Q: The target is a DUF892 family protein from Halolamina.

Target sequence: MLYDAVEADEEASPEAFHAAYFEELATVVAELGADTVVGGTGLDRATVEAIEAGDHPELTVEEASEVLSLAEGAPDADDIAWEARDHVLMGMTTAVVDVDTVARETDLDLDAKEIQQAIEGRLPTTLEQFAAIQAYVNARR

Starting minibinder sequence: SEPIYSQLFRNHLKLLVDRVKEKPSMRESAINRVRQILKFVEENKPGNKEIIKEIKEALAFVKS

Computed backbone of the complex, before any changes:
Amino acid sequence: MLYDAVEADEEASPEAFHAAYFEELATVVAELGADTVVGGTGLDRATVEAIEAGDHPELTVEEASEVLSLAEGAPDADDIAWEARDHVLMGMTTAVVDVDTVARETDLDLDAKEIQQAIEGRLPTTLEQFAAIQAYVNARR
Amino acid sequence: SEPIYSQLFRNHLKLLVDRVKEKPSMRESAINRVRQILKFVEENKPGNKEIIKEIKEALAFVKS
Repeated sequence: MLYDAVEADEEASPEAFHAAYFEELATVVAELGADTVVGGTGLDRATVEAIEAGDHPELTVEEASEVLSLAEGAPDADDIAWEARDHVLMGMTTAVVDVDTVARETDLDLDAKEIQQAIEGRLPTTLEQFAAIQAYVNARR
Repeated sequence: SEPIYSQLFRNHLKLLVDRVKEKPSMRESAINRVRQILKFVEENKPGNKEIIKEIKEALAFVKS
């Protein structure tokens, strides 16, 4: 899902991760139809139609996980979001990167405490913010 | 440095322990992940006895 949107052995930019997330979302909307996605998530129709059209509206990780959870055989939304955060944390461990370093080295407009809360699922984060964290951690491997 | 890494491990262990409390069905997954963390720390940071102890305590919790 979100954590495997880009192949692990490529050095992908934040923009590449962000675009890959939206490619997955657009695929789900195209397969199920906008009516089904609106009815199965908290997203409004304008947002779902923008995703279907290939646009990148601002979404939280939780909102994106709701869309992804509608696909046949997908985990529930809470599990998708949790697994994305777990993957980032394991990557931070192996790359020896902590939240203070992420706060200093990325342009997220979040301090280290806010990044920790985001990774713990206590603070909503946008897909743009998550893509930046994931790209930084991936580049440090 | 070593102090920076301690907070990383504690954050991750907390996420795993809390997940098992919320969703016991995730137990086997959590056990596997805590074992991965322990193996990594024992191979790369064997002198960090405090973190190794905390990882082993988390492992005992998720297995219980």

A: All structures and outcomes here are computed by a structural model, so they are plausible predictions that no measurement has confirmed.

Q: What does S29Y do to the starting binder?

A: S29, on the binder's second helix, has no lasting contact with the target. With tyrosine, predicted binding is much stronger, and this variant becomes the reference. Y29 lies against the target's W82, E83 and D86 and hydrogen-bonds to D86. The ring probably fills a space that serine cannot span, while placing its hydroxyl beside an acidic partner.

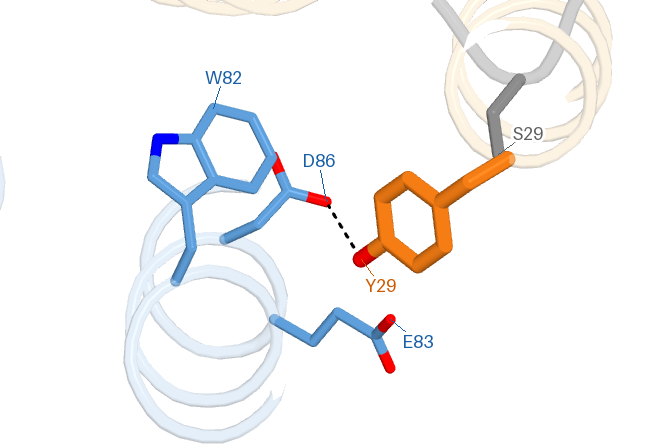
S29Y beside target W82, E83 and D86, with the old side chain gray, the new one orange and target residues blue. In every panel, a dashed line is a polar contact in that particular model; the text counts only contacts that most of the models share.

Q: What about Q36Y, further along that helix?

A: Q36 only grazes the target's M90. Predicted binding is about the same, so the reference stays. Y36 rests on M90, and binder R33 gains a hydrogen bond to the backbone of target D86, but binder I4 loses target D98. The gains and the loss may offset each other.

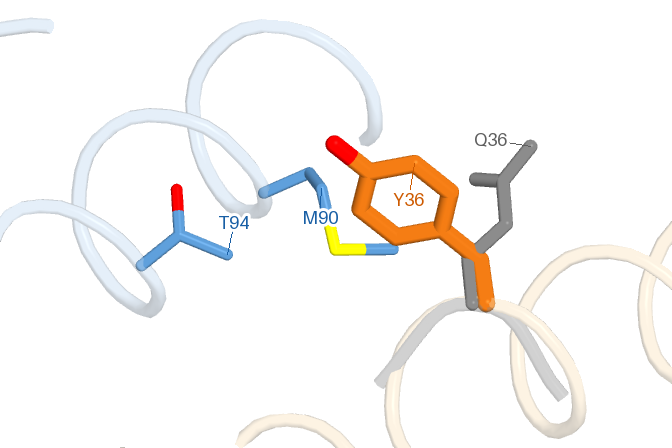
Q36Y with target M90 and T94.

Q: And R33L?

A: R33, also on the second helix, forms a salt bridge with target D86 and leans on M90. The swap makes predicted binding much weaker. Leucine hardly reaches D86 and keeps neither interaction. This position seems to need arginine's combination of a charged tip for the acid and a long hydrocarbon stem for the methionine.

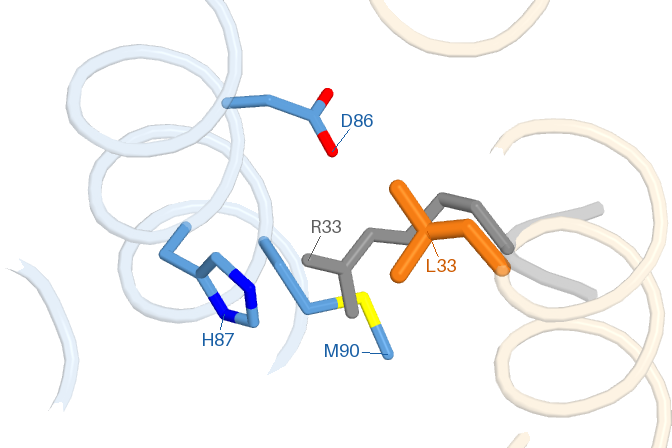
R33L with target D86, H87 and M90.

Q: How does Y29R compare with the reference?

A: It replaces the ring that touches target W82, E83 and D86 and hydrogen-bonds to D86. Predicted binding comes out far weaker, so Y29 stays. Arginine makes a salt bridge with E83 but gives up the other two residues, while binder L15 shifts from target E120 to W82 and D86. An extra charge pair apparently cannot replace the ring's broad fit and hydrogen bond.

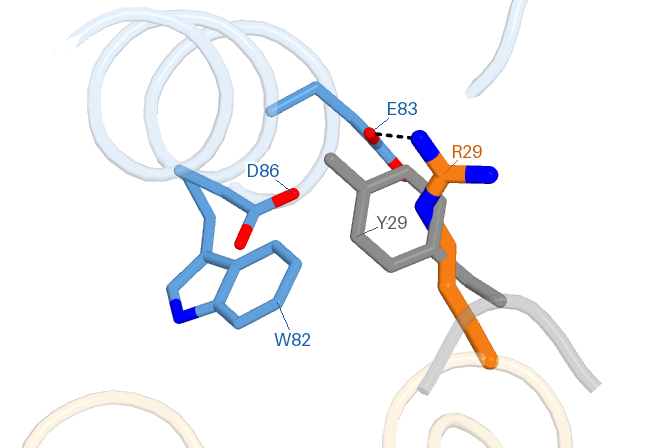
Y29R with target W82, E83 and D86.

Q: What happens with R19K?

A: R19, on the binder's first helix, forms salt bridges with target D78 and D79 and lies against W82. Although the charge is preserved, modelled binding is much weaker. Lysine keeps D79 and W82 but loses D78. Other contacts rearrange too, with binder L8 leaving target V96. Arginine's wide, flat tip is probably better at engaging both acids at once.

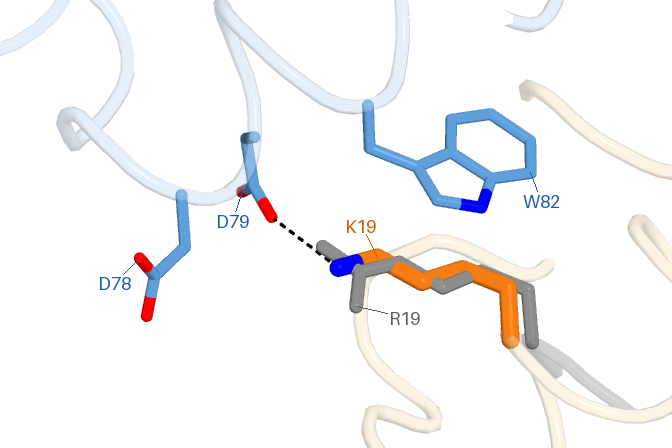
R19K with target D78, D79 and W82.

Q: What about K23Y, in the loop between those helices?

A: K23 pairs its positive charge with the target's D76, D78 and D79. This variant is predicted to bind far more weakly. Tyrosine merely brushes D78, and the salt bridges are gone. The likely problem is that a neutral ring cannot complement such a concentration of negative charge.

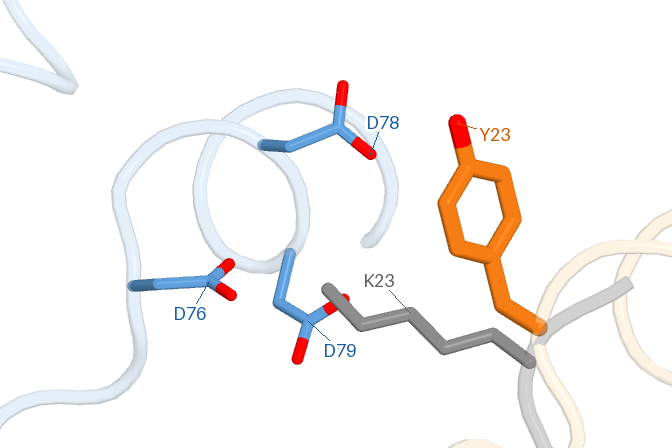
K23Y with target D76, D78 and D79.

Q: How does L8P fare?

A: In the reference, L8 sits on the first helix and contacts target V96 and D98. Proline leaves predicted binding much weaker. It loses both contacts and only skims target T93. Proline also lacks the backbone NH used in helical hydrogen bonds, so it may distort the helix as well as remove leucine's nonpolar surface.

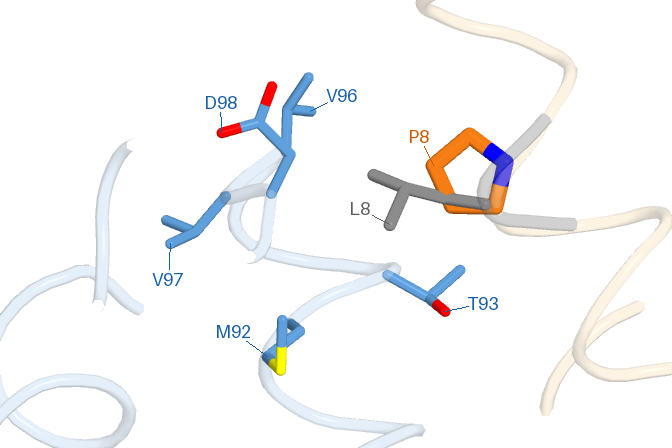
L8P with target M92, T93, V96, V97 and D98.

Q: Back in the loop, what does K23I do?

A: It replaces the same lysine that bridges to target D76, D78 and D79. Predicted binding is far weaker. The binder cannot be placed reliably in this variant, so there are no trustworthy new contacts to describe. Taken with K23Y, the result suggests that losing the positive charge is costly whether the replacement is aromatic or aliphatic.

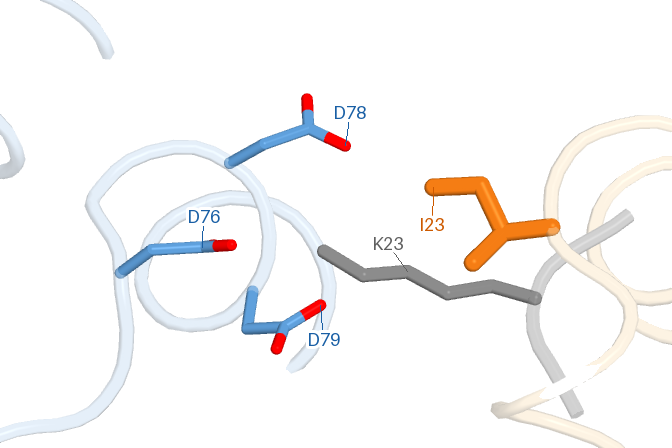
K23I with target D76, D78 and D79.

Q: And I37V?

A: I37, on the second helix, sits against target M90. With valine, predicted binding is weaker. V37 still touches M90, so the contact partner alone does not explain the difference. Being one carbon smaller, valine may fit less snugly against the methionine.

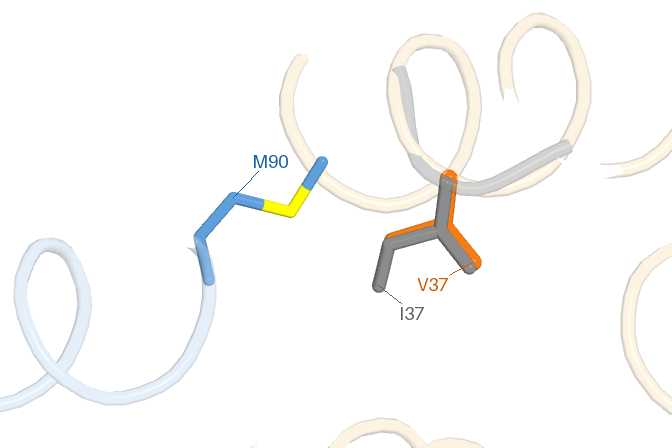
I37V with target M90.

Q: What comes of H12M?

A: H12, on the first helix, hydrogen-bonds to target D86 and nestles against L89 and M90. Much weaker binding is predicted for this swap. Methionine keeps L89 and M90 and adds target T93, which binder L8 now touches too, but the hydrogen bond disappears. The added packing apparently cannot make up for depriving D86 of a polar partner.

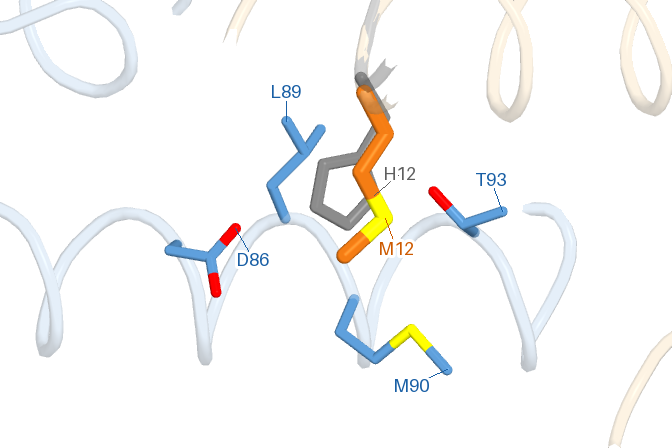
H12M with target D86, L89, M90 and T93.

Q: What does I37A do?

A: The isoleucine being replaced is again the one resting on target M90. Predicted binding becomes much weaker. Alanine still contacts M90, while binder Y29 and R33 pick up target H87, binder L8 gains target T93, and binder I4 loses target D98. Since alanine costs more than valine, the position probably needs enough bulk to fill the space beside M90.

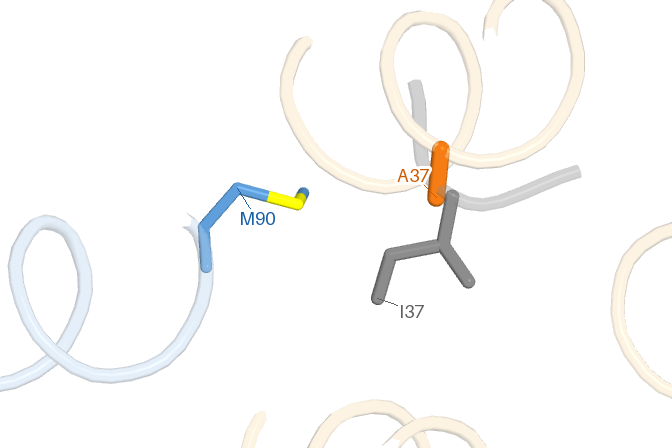
I37A with target M90.

Q: And I37Y at the same position?

A: This puts an aromatic ring where isoleucine meets target M90. The variant has weaker predicted binding, so I37 stays. Tyrosine keeps M90 and both touches and hydrogen-bonds to target T93. Binder L8 also gains T93, while binder L15 loses target E120. With smaller and larger residues both falling short, isoleucine's shape seems to matter more than added contacts.

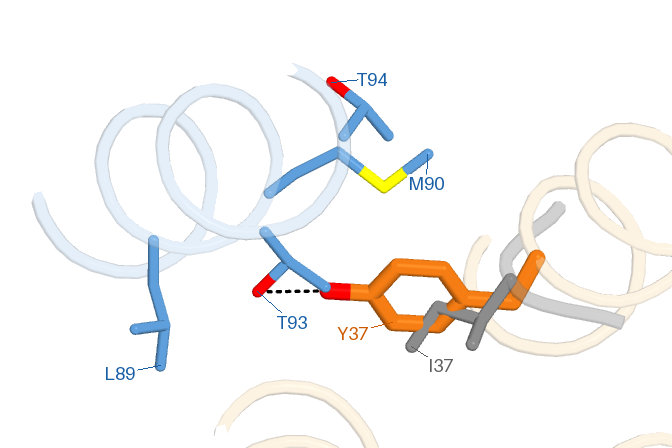
I37Y with target L89, M90, T93 and T94.

Q: How about Q36M?

A: The reference still has Q36, in marginal contact with target M90. Predicted binding is essentially unchanged, and the swap is not kept. Like tyrosine here, methionine settles against M90, and binder R33 adds a hydrogen bond to the backbone of target D86. Both variants suggest that closer contact from position 36 contributes little.

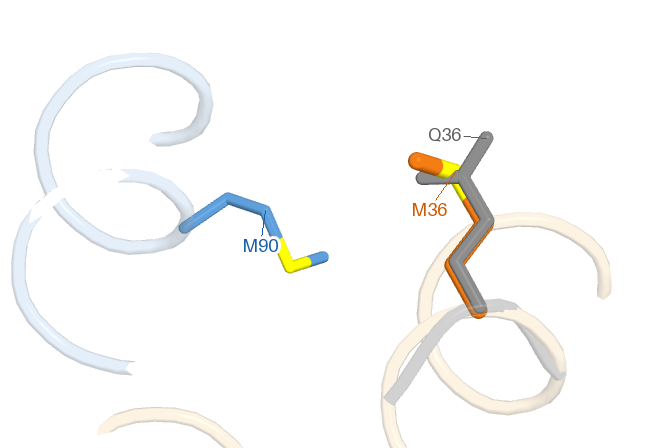
Q36M with target M90.

Q: What is the effect of K45Y?

A: K45 lies in the loop after the second helix, without a consistent partner on the target. Predicted binding is stronger, so the reference now carries S29Y and K45Y. Y45 itself only brushes target V96, but binder I4 moves from target D98 to V96, and binder L8 gains target T93. The first helix may sit better as a result, though such a light touch from tyrosine leaves the cause uncertain.

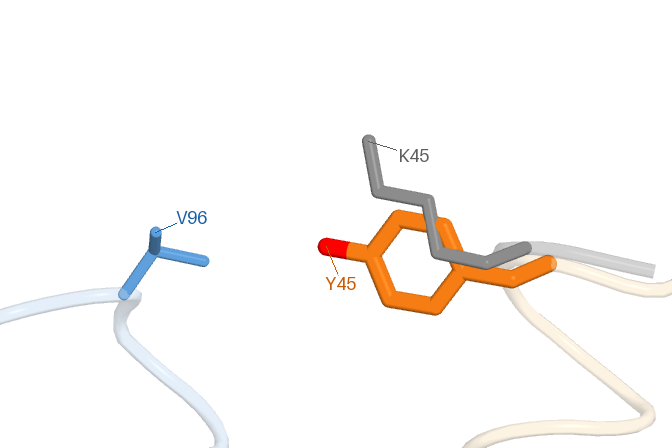
K45Y with target V96.

Q: On that reference, what does F9V do?

A: F9, on the first helix, rests against target T93. The swap strengthens predicted binding and joins the reference. Valine scarcely reaches T93, while binder F40 now makes contact with it. Removing one bulky ring may give the other room to settle onto the target, which would make the benefit indirect.

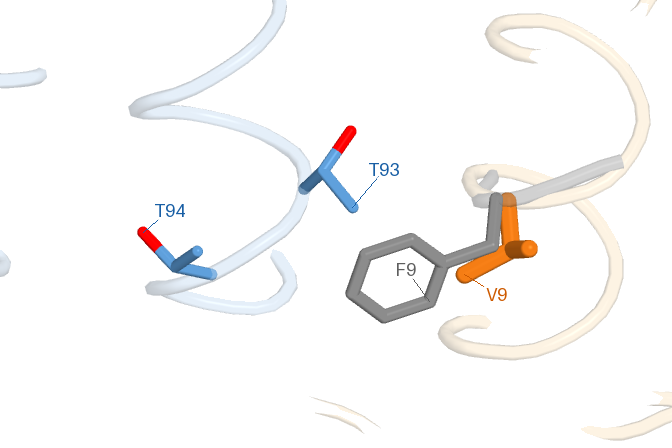
F9V with target T93 and T94.

Q: What about F40T?

A: F40, on the second helix, now covers target T93 and T94. Predicted binding is far weaker with threonine, so F40 stays. T40 holds only T93. The binder's N-terminal end also rearranges: S1 and Y5 gain hydrogen bonds, but I4 and L8 lose target V96, and L8 loses T93 too. The large ring probably both covers its own patch and helps position the neighboring helix.

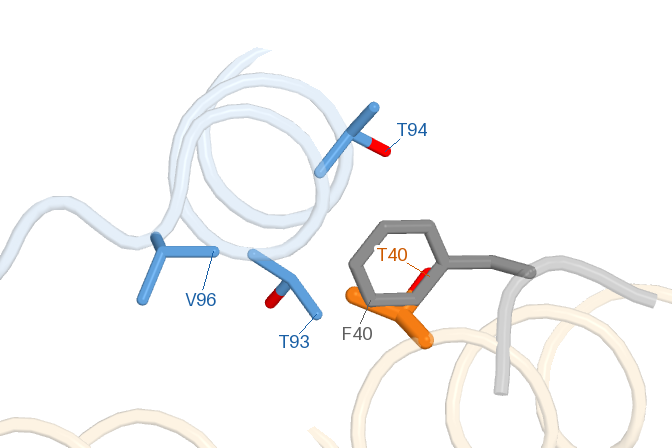
F40T with target T93, T94 and V96.

Q: And N11W?

A: N11, on the first helix, makes no persistent contact with the target. Stronger binding is predicted, and this variant becomes the reference. W11 reaches the target's L89, V99, Q116, I119 and E120 and hydrogen-bonds to E120. Tryptophan likely suits this mixed patch because its broad ring covers nonpolar side chains while its NH can donate to the acid.

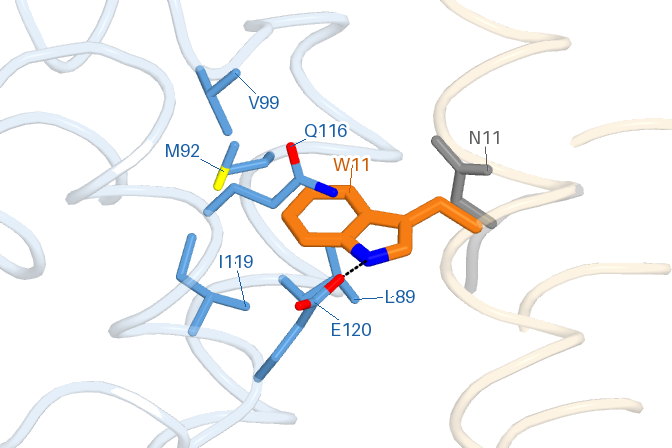
N11W with target L89, M92, V99, Q116, I119 and E120.

Q: Which variant ranks best overall?

A: The one carrying S29Y, K45Y, F9V and N11W. Its predicted binding is much stronger than the starting binder's, and its interface is modelled with confidence.

Final sequence: SEPIYSQLVRWHLKLLVDRVKEKPSMREYAINRVRQILKFVEENYPGNKEIIKEIKEALAFVKS

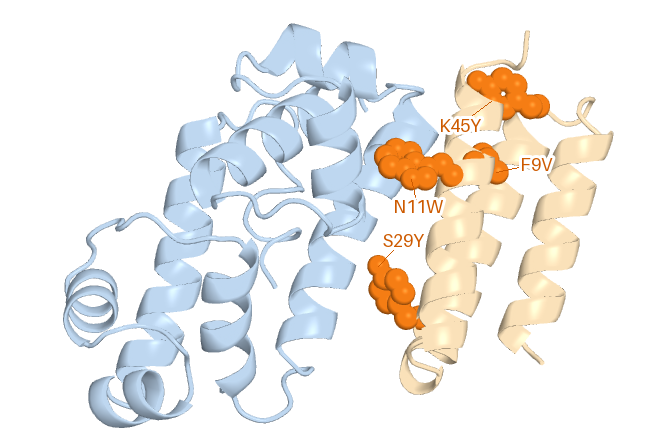
The whole final complex, with the target pale blue, the binder pale orange and side chains that differ from the start as orange spheres.

Q: So what does this target want from a binder?

A: The predictions favor positive charge facing the target's acidic D76, D78 and D79, supplied by lysine at binder position 23 and arginine at 19. Around target D86, they favor side chains that combine a polar interaction with packing: binder H12, Y29 and R33.

Elsewhere, they favor closely fitting hydrophobic groups. That means binder L8 against target M92, T93 and V96, binder I37 against target M90, binder F40 over target T93 and T94, and binder W11 in the patch around target L89 and I119. At the margins, valine at binder position 9 and tyrosine at 45 appear to help indirectly, while position 36 is indifferent to the swaps tried.

The predictions argue against removing the charge at binder position 23 or 33, substituting lysine at 19, or trading away the hydrogen bonds to target D86. They also disfavor proline at binder position 8, a smaller residue or a bulky ring at 37, and a small polar residue at 40.